# Minibinder swaps against an ArnR1-like winged helix-turn-helix domain

The binder covered a largely helical surface of an ArnR1-like winged helix-turn-helix domain-containing protein from Nitrososphaera viennensis. Aromatic and aliphatic side chains made up much of this surface, with charged and polar groups among them.

Target sequence: MLMKSFDPDIRVLCRLAEAFSNAISLKKTHLHLASRLRWDLFNKYIEWLCANNYVLTDGNTYCLTSSGKEMFAKCLEFNVYLYGQRRT

Starting binder, 89 residues: LKFFLIIFKFLKKAKKLLEKLEKLKKKKKVSKDEIQRMMWQIFLLMFRFQDKIKKQGPDSSNFEEVQKMLEQAFKKFQEIAEAFLRRNS

Co-folded model of the target and the binder:
Amino acid sequence: MLMKSFDPDIRVLCRLAEAFSNAISLKKTHLHLASRLRWDLFNKYIEWLCANNYVLTDGNTYCLTSSGKEMFAKCLEFNVYLYGQRRT
Amino acid sequence: LKFFLIIFKFLKKAKKLLEKLEKLKKKKKVSKDEIQRMMWQIFLLMFRFQDKIKKQGPDSSNFEEVQKMLEQAFKKFQEIAEAFLRRNS
Repeated sequence: MLMKSFDPDIRVLCRLAEAFSNAISLKKTHLHLASRLRWDLFNKYIEWLCANNYVLTDGNTYCLTSSGKEMFAKCLEFNVYLYGQRRT
Repeated sequence: LKFFLIIFKFLKKAKKLLEKLEKLKKKKKVSKDEIQRMMWQIFLLMFRFQDKIKKQGPDSSNFEEVQKMLEQAFKKFQEIAEAFLRRNS
């Protein structure tokens, strides 16, 4: 499975977390733009998020699970811990 | 059913990350980015493991004990990495 060799970048996950902070569900194109990734790498992130049950989709829109909300919240906290970036 | 396989995979990945950290301790010159990426990899590994264990079973005393062990191990990794960052700053 792709997710065993996939090492997501915390900065990318934080960008996606920010996108989700303003909406309960988002379209794929919105998430793609927020990620700032090429389409092929972005799709690997989406596959990883869905495979780990962090994100659910009906094929058009994407929303967080409770596990996904927790994971993204931890990403934002850990990013501040690592790099000292805070949102005020 | 697959509980022991999940633990085994976690231990293999954690061992590899610990070996990388030990190699960095032997290096005279280590970038801040390498240490920060390693701390992130360890954190993500721990979070994914805790999430998988939670999905496999209810909140039992064994589950809580495993979580405490993981948190203690993560704190140790943090202490080593932070000491390394202070040394190389």

The binder's second helix lay across target residues including Pro8, Ile10, Leu13, Met71 and Phe78, while its third helix reached the target's Phe78 and Tyr81. All structures and outcomes here came from prediction, not measurement. Each mutant carried two swaps in the binder and was compared with the parent sequence, meaning the best design up to that point.

## 1. Positions 36 and 41

Glutamine 36 was changed to phenylalanine and glutamine 41 to asparagine, both in helix 2. Gln36 had hydrogen-bonded to the target's Leu82 backbone and rested against Leu82 and Tyr83; Gln41 had grazed the target's Asp7. The mutant ranked worse and was dropped. It had no reliable placement, perhaps because phenylalanine's side chain cannot donate that hydrogen bond.

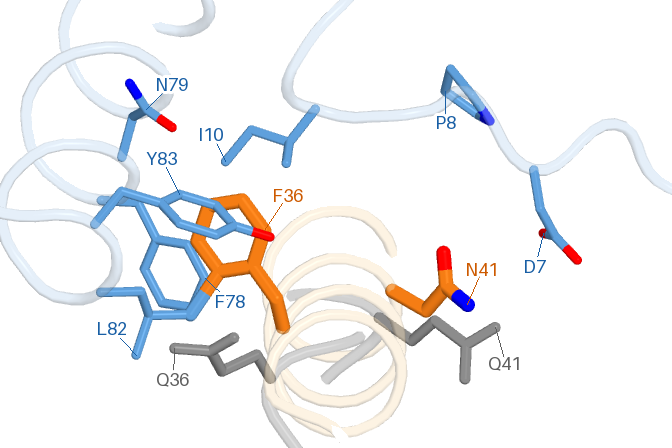
Glutamine 36 to phenylalanine and glutamine 41 to asparagine near target Asp7, Leu82 and Tyr83, with old side chains gray, new ones orange and target residues blue. Throughout, dashed lines are the polar contacts of just the one model drawn; only those that persist from model to model count as bonds in the text.

## 2. Positions 43 and 74

This mutant changed phenylalanine 43 to valine in helix 2 and phenylalanine 74 to lysine in helix 3. Both rings had touched the target's Phe78, and Phe43 also met the target's Lys74. Predicted binding was reduced, so the parent stayed. The binding mode became uncertain, plausibly from the loss of aromatic cover over Phe78.

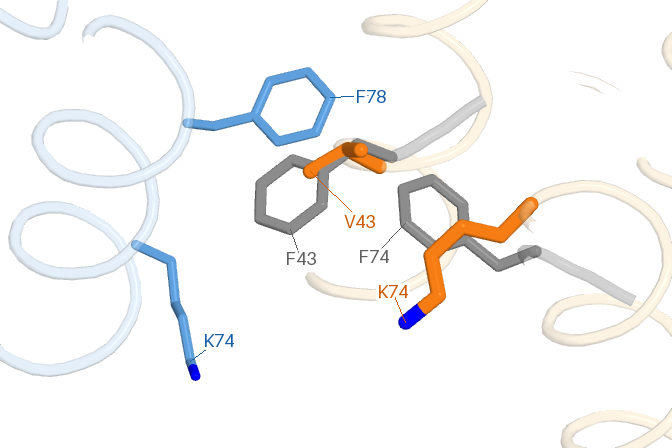
Phenylalanine 43 to valine and phenylalanine 74 to lysine, overlaid on the earlier pose beside target Lys74 and Phe78.

## 3. Positions 40 and 51

In helix 2, tryptophan 40 went to methionine and aspartate 51 to glutamine. Trp40 had contacted the target's Ile10, Leu13, Cys75 and Phe78 and hydrogen-bonded to its Pro8 backbone; Asp51 had bonded to the target's Ser67. The pair was computed to be unfavorable and was discarded. No dependable pose emerged, though flexible methionine may fill that hydrophobic patch less well than a ring.

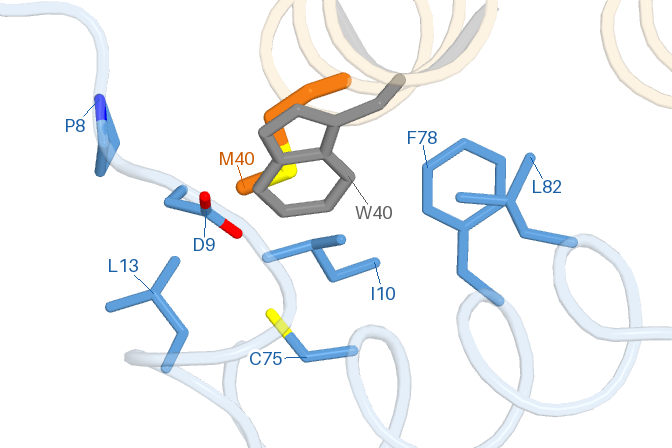
Tryptophan 40 to methionine among target Pro8, Ile10, Leu13, Cys75 and Phe78.

## 4. Positions 47 and 74

The swaps were phenylalanine 47 to methionine and phenylalanine 74 to leucine. Phe47, in helix 2, had lain against the target's Tyr54, Glu70 and Met71, and Phe74 against its Phe78. The mutant ranked lower and was set aside. Its position on the target was unresolved, hinting that hydrophobicity alone could not replace at least one ring.

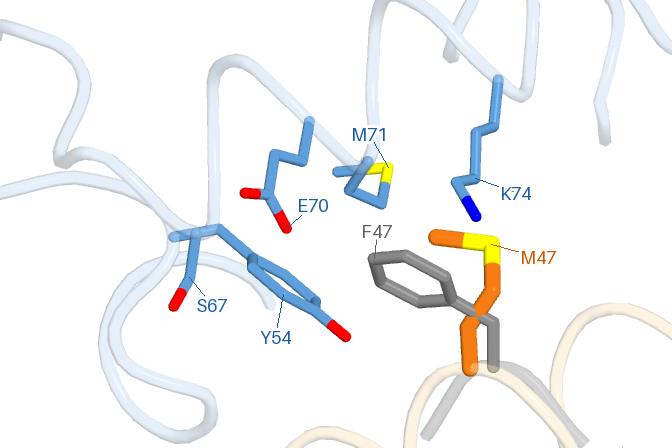
Phenylalanine 47 to methionine near target Tyr54, Glu70 and Met71.

## 5. Positions 51 and 82

Aspartate 51 was changed to threonine and, in helix 3, glutamate 82 to methionine. These acids had hydrogen-bonded to the target's Ser67 and Tyr81, respectively. The swaps were predicted to be damaging and were not kept. The complex could not be modelled with confidence; carboxylates accept hydrogen bonds from hydroxyls well, and losing either might have mattered.

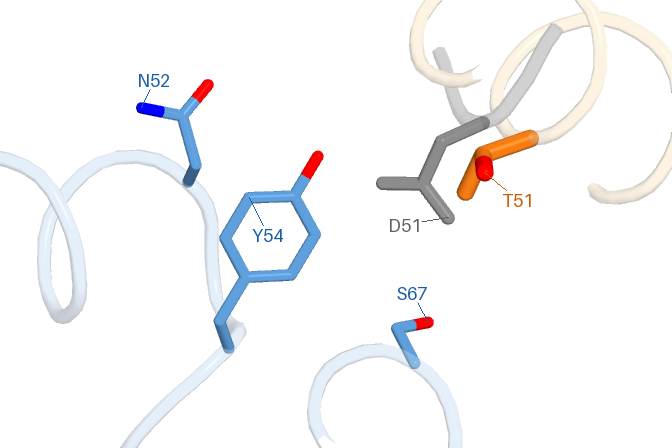
Aspartate 51 to threonine beside target Asn52, Tyr54 and Ser67.

## 6. Positions 17 and 40

Leucine 17 went to arginine in helix 1, and tryptophan 40 to phenylalanine. Leu17 had made no lasting target contact, while Trp40 had occupied the patch around the target's Ile10 and bonded to its Pro8 backbone. Predicted binding was improved, and this became the parent sequence.

Arg17 formed a salt bridge with the target's Asp7. Phe40 kept the contacts with target Ile10, Leu13, Cys75 and Phe78, while the binder's Gln41 took over bonding to the Pro8 backbone and leaned on Asp7. The new charge pair, the smaller ring or both could explain the gain.

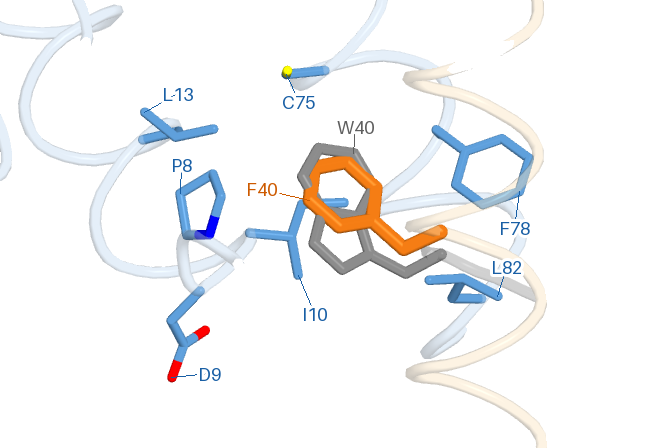
Tryptophan 40 to phenylalanine among target Pro8, Ile10, Leu13, Cys75 and Phe78.

## 7. Positions 51 and 74

This mutant combined aspartate 51 to threonine with phenylalanine 74 to serine. Asp51 had bonded to the target's Ser67, and Phe74 had touched its Phe78. It ranked far worse and was dropped.

Thr51 only brushed Ser67, and Ser74 made no persistent contact. The binder's Arg17 and Gln41 also lost their contacts with target Asp7, as did its Met39 with target Tyr81, suggesting a disturbance well beyond the swapped sites.

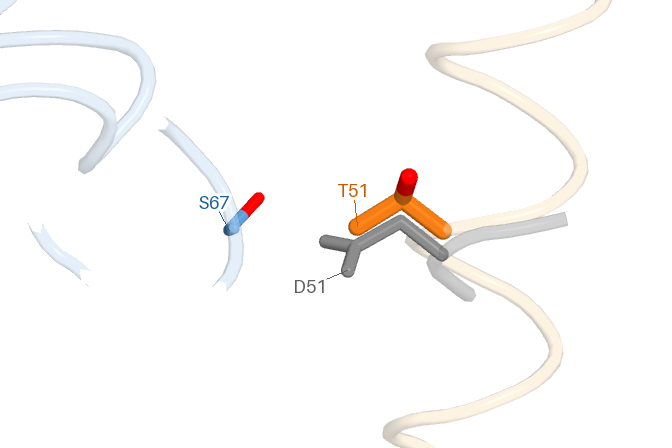
Aspartate 51 to threonine next to target Ser67.

## 8. Positions 54 and 82

Lysine 54 was changed to arginine in helix 2, and glutamate 82 to glutamine. Lys54 had formed a salt bridge with the target's Glu70, and Glu82 a hydrogen bond with its Tyr81. The result was computed to be unfavorable, leaving the parent in place.

Arg54 preserved the salt bridge. Gln82 touched Tyr81 without bonding, and the binder's Met39 lost that ring, so a looser hold on Tyr81 was the likelier cause.

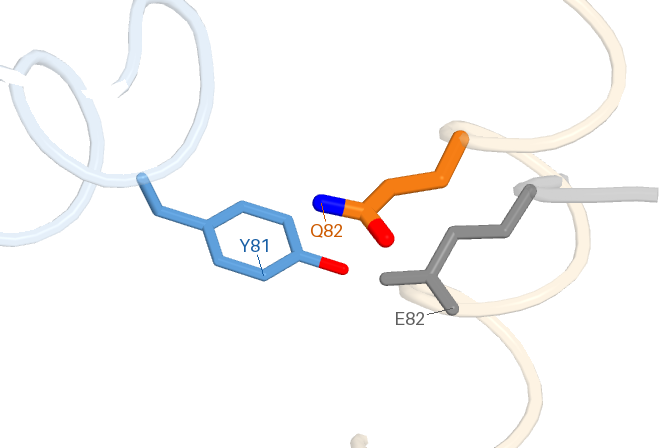
Glutamate 82 to glutamine next to target Tyr81.

## 9. Positions 36 and 82

The swaps were glutamine 36 to methionine and glutamate 82 to asparagine. The old residues had hydrogen-bonded to the target's Leu82 backbone and Tyr81, respectively. Predicted binding was greatly reduced, and neither swap was kept. No trustworthy pose remained. Methionine lacks a side-chain donor and asparagine is shorter than glutamate, so both neighboring bonds may have been lost.

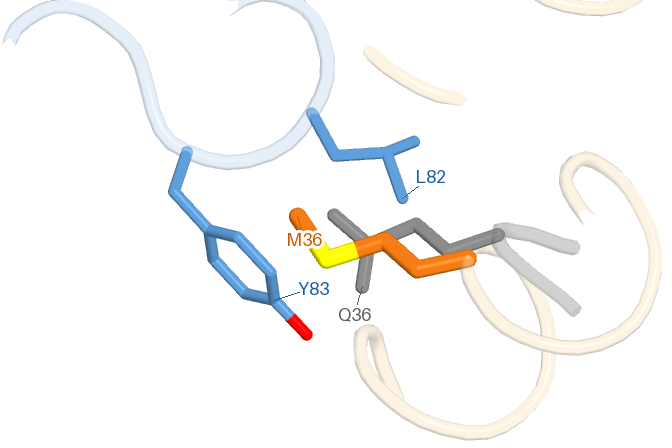
Glutamine 36 to methionine beside target Leu82 and Tyr83.

## 10. Positions 47 and 48

In helix 2, phenylalanine 47 went to tyrosine and arginine 48 to glutamine. Phe47 had contacted the target's Tyr54, Glu70 and Met71, while Arg48 had skimmed its Leu2, Asn52 and Tyr54. Predicted binding was essentially unchanged, and the parent was retained.

Tyr47 traded target Tyr54 for Lys74 and hydrogen-bonded to the Met71 backbone. Gln48 bonded to target Asn52 and Tyr54, but the binder's Gln78 stopped packing against target Tyr81. The new bonds may merely have repaid the cost of displacing water.

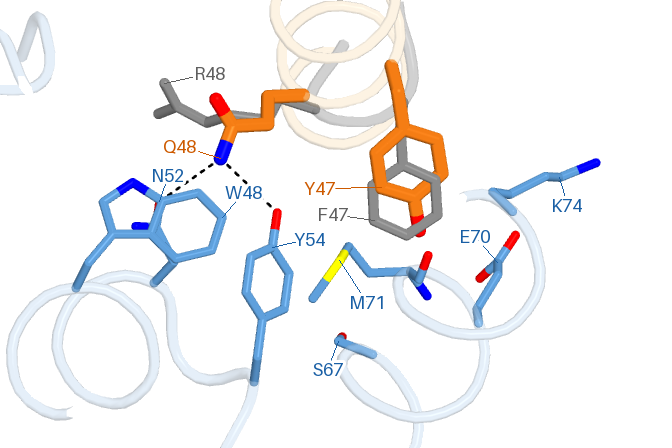
Phenylalanine 47 to tyrosine and arginine 48 to glutamine near target Asn52, Tyr54, Glu70, Met71 and Lys74.

## 11. Positions 36 and 44

Glutamine 36 was changed to leucine and, also in helix 2, leucine 44 to tryptophan. Gln36 had bonded to the target's Leu82 backbone, and Leu44 had sat against its Pro8. The mutant ranked much lower and was discarded. Its docking was uncertain; the missing donor or crowding by the large indole could have been responsible.

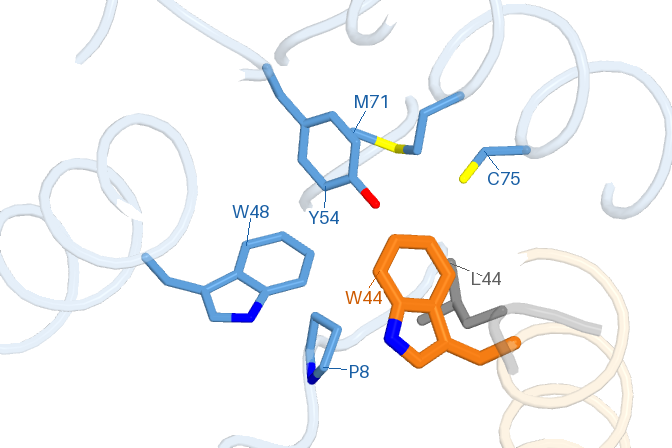
Leucine 44 to tryptophan near target Pro8, Trp48, Met71 and Cys75.

## 12. Positions 48 and 78

This mutant changed arginine 48 to methionine and, in helix 3, glutamine 78 to methionine. Arg48 had grazed the target's Leu2, Asn52 and Tyr54, while Gln78 had touched and hydrogen-bonded to its Tyr81. The pair was predicted to be advantageous and was carried forward.

Met48 settled against the target's Trp48 and Met78 against the target's Phe78, which the binder's Phe74 no longer touched. Methionine's pliable, nonpolar chain suits aromatic faces, a plausible benefit at either site.

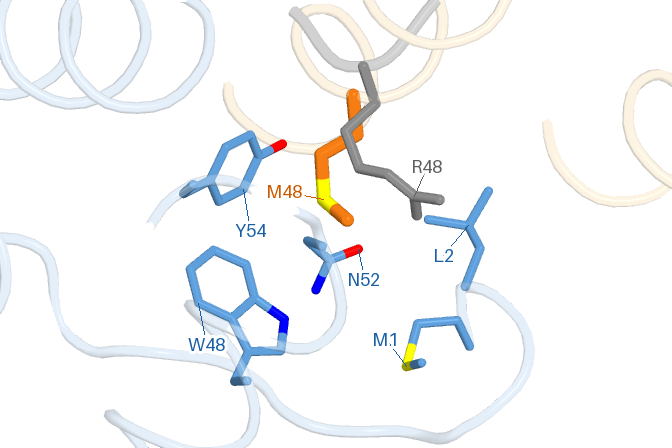
Arginine 48 to methionine near target Leu2, Trp48, Asn52 and Tyr54.

## 13. Positions 36 and 66

Glutamine 36 went to lysine, and valine 66 to alanine in helix 3. Gln36 had bonded to the target's Leu82 backbone and touched Leu82 and Tyr83; Val66 had no regular target partner. The mutant ranked better and became the parent sequence.

Lys36 kept the same contacts, and Ala66 remained off the interface, so the contacts did not explain the gain. Unlike phenylalanine, methionine and leucine, however, lysine could still donate a hydrogen bond.

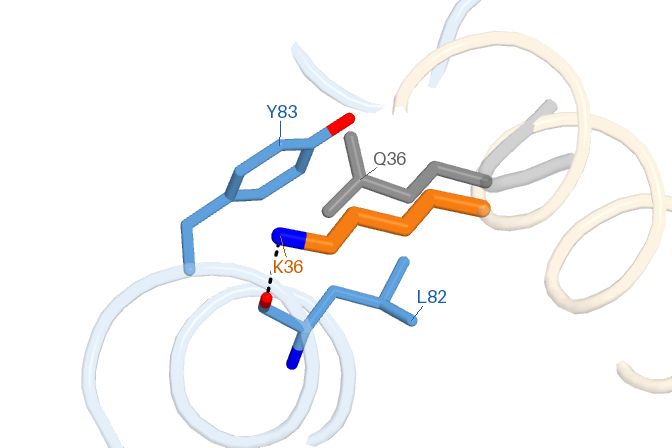
Glutamine 36 to lysine beside target Leu82 and Tyr83.

## 14. Positions 43 and 55

The swaps, both in helix 2, were phenylalanine 43 to isoleucine and lysine 55 to methionine. Phe43 had spanned the target's Lys74 and Phe78, while Lys55 had brushed its Asn52, Asn53 and Ser67. Predicted binding was reduced, so both were dropped.

Ile43 reached only Phe78, and Met55 grazed only Asn53. The binder's Lys52 picked up target Met1, but its Met39 and Met78 lost target Tyr81. As with valine, a short branched chain at position 43 may have covered too little.

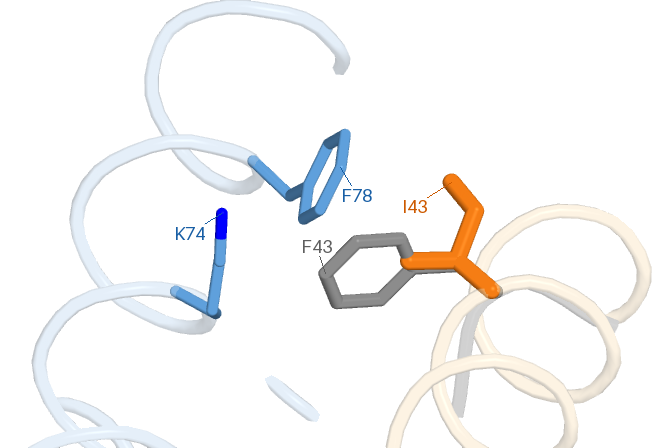
Phenylalanine 43 to isoleucine beside target Lys74 and Phe78.

## 15. Positions 6 and 39

Isoleucine 6 was changed to lysine in helix 1, and methionine 39 to alanine in helix 2. Ile6 had no stable target contact, whereas Met39 had touched the target's Phe78, Tyr81 and Leu82. The pair was computed to be strongly unfavorable and was not kept.

Ala39 retained only Phe78, and Lys6 stayed off the interface, although the binder's Lys52 gained target Leu2. Lost packing was the probable cause, but lysine could also have unsettled the binder's fold.

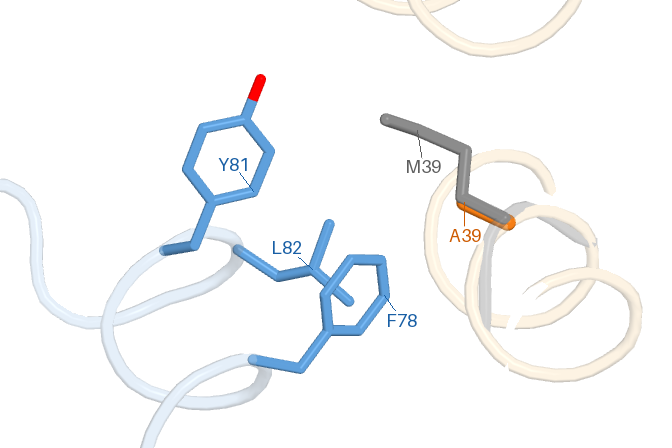
Methionine 39 to alanine near target Phe78, Tyr81 and Leu82.

## 16. Positions 5 and 33

Leucine 5 went to glutamate in helix 1, and aspartate 33 to glutamate in helix 2. Leu5 had no consistent target contact, while Asp33 had hydrogen-bonded to the target's Tyr83. The swaps were predicted to be tolerated, ranking about level with the parent, which stayed.

Glu5 made no lasting contact either. Glu33 kept the bond and also lay against Tyr83, suggesting that either acid could serve.

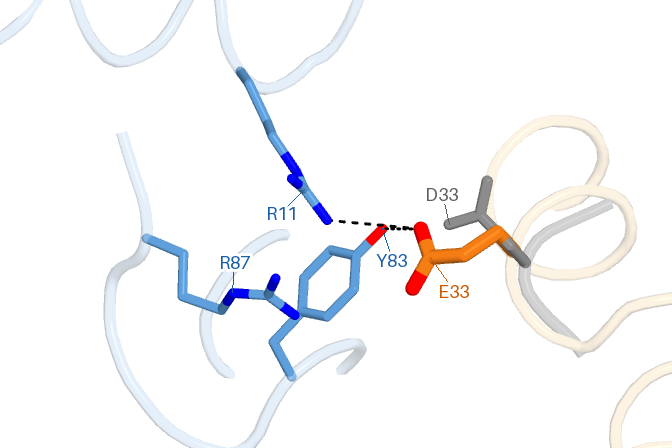
Aspartate 33 to glutamate near target Arg11, Tyr83 and Arg87.

## 17. Positions 33 and 44

This mutant changed aspartate 33 to serine and leucine 44 to phenylalanine. Asp33 had bonded to the target's Tyr83, and Leu44 had contacted its Pro8 and Trp48. It ranked far lower and was set aside.

Ser33 lost hold of the target, while Phe44 added target Met71 and Cys75 to leucine's contacts. As with tryptophan, the extra bulk may have meant crowding, though the lost hydrogen bond could also account for the drop.

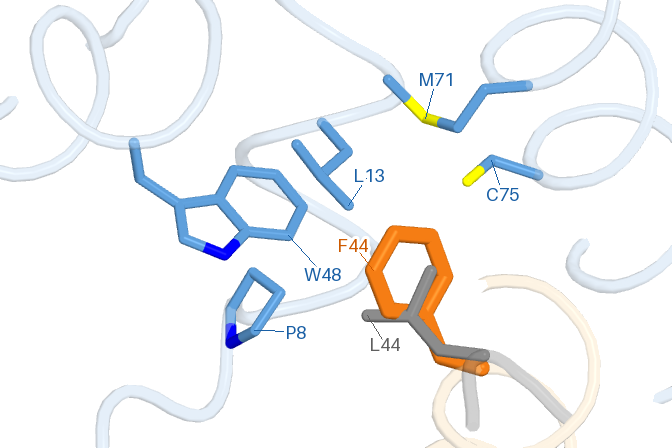
Leucine 44 to phenylalanine among target Pro8, Trp48, Met71 and Cys75.

## 18. Positions 32 and 81

Lysine 32 was changed to glutamine in helix 2, and alanine 81 to valine in helix 3. Neither had been in sustained contact with the target. The swaps were predicted to be damaging and were dropped.

Gln32 stayed off the interface. Val81 and the binder's Leu85 met target Tyr81, and its Phe77 met target Phe78. However, the binder's Met39 lost Tyr81 and its Arg17 lost the salt bridge to target Asp7, suggesting an unhelpful shift in the fit.

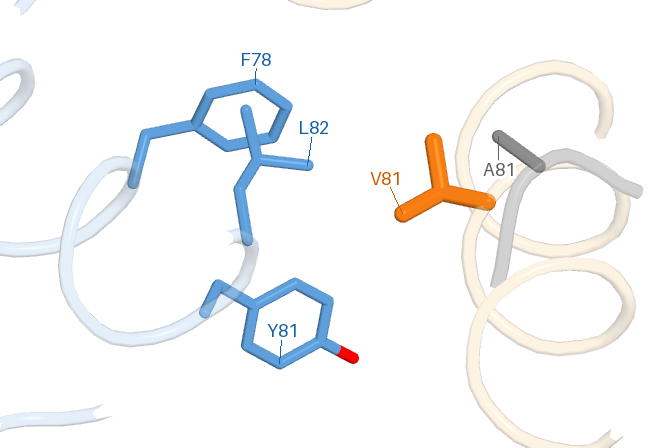
Alanine 81 to valine near target Phe78, Tyr81 and Leu82, with the old binder superposed on the new pose.

## The resulting design

Mutant 13 was the best overall, ranking far higher than the start, with a confidently predicted interface. It carried Arg17, Lys36, Phe40, Met48, Ala66 and Met78.

Final binder: LKFFLIIFKFLKKAKKRLEKLEKLKKKKKVSKDEIKRMMFQIFLLMFMFQDKIKKQGPDSSNFEEAQKMLEQAFKKFMEIAEAFLRRNS

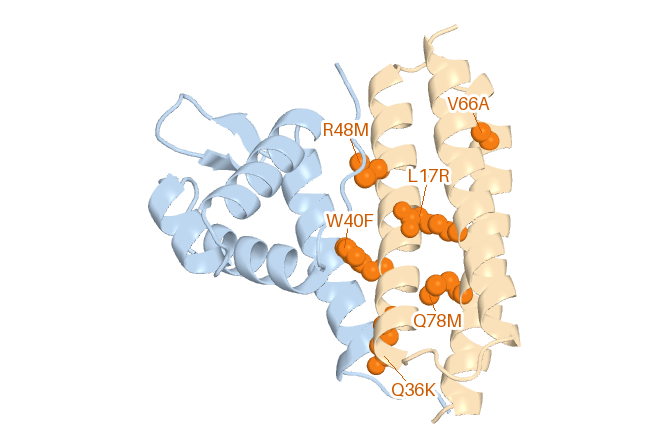
The whole final complex, with the target pale blue, the binder pale orange and side chains that differ from the start as orange spheres.

## What the predictions favor

Because swaps came in pairs, preferences at single positions remained inferences. The predictions favored a hydrophobic strip along binder helix 2. Phe40 covered target Ile10, Leu13, Cys75 and Phe78; Phe43 spanned target Lys74 and Phe78; and an aromatic ring at position 47 lay over target Glu70 and Met71. Binder Leu44 and Met48 met the target's Trp48, while binder Met39 and Met78 flanked the target's Phe78 and Tyr81. Every mutant whose pose showed Met39 parting from Tyr81 ranked lower.

Around this strip, the predictions favored complementary polar groups: binder Arg17 for target Asp7, binder Lys54 for target Glu70, and a long donor at binder position 36 for the target's Leu82 backbone. Acids at binder positions 33, 51 and 82 suited the hydroxyls of target Tyr83, Ser67 and Tyr81, respectively.

The changes to avoid in the binder, as modelled, were nonpolar residues at 36, large rings at 44, smaller side chains at 39 or 43, loss of the rings at 40, 47 or 74, and removal of those three acids.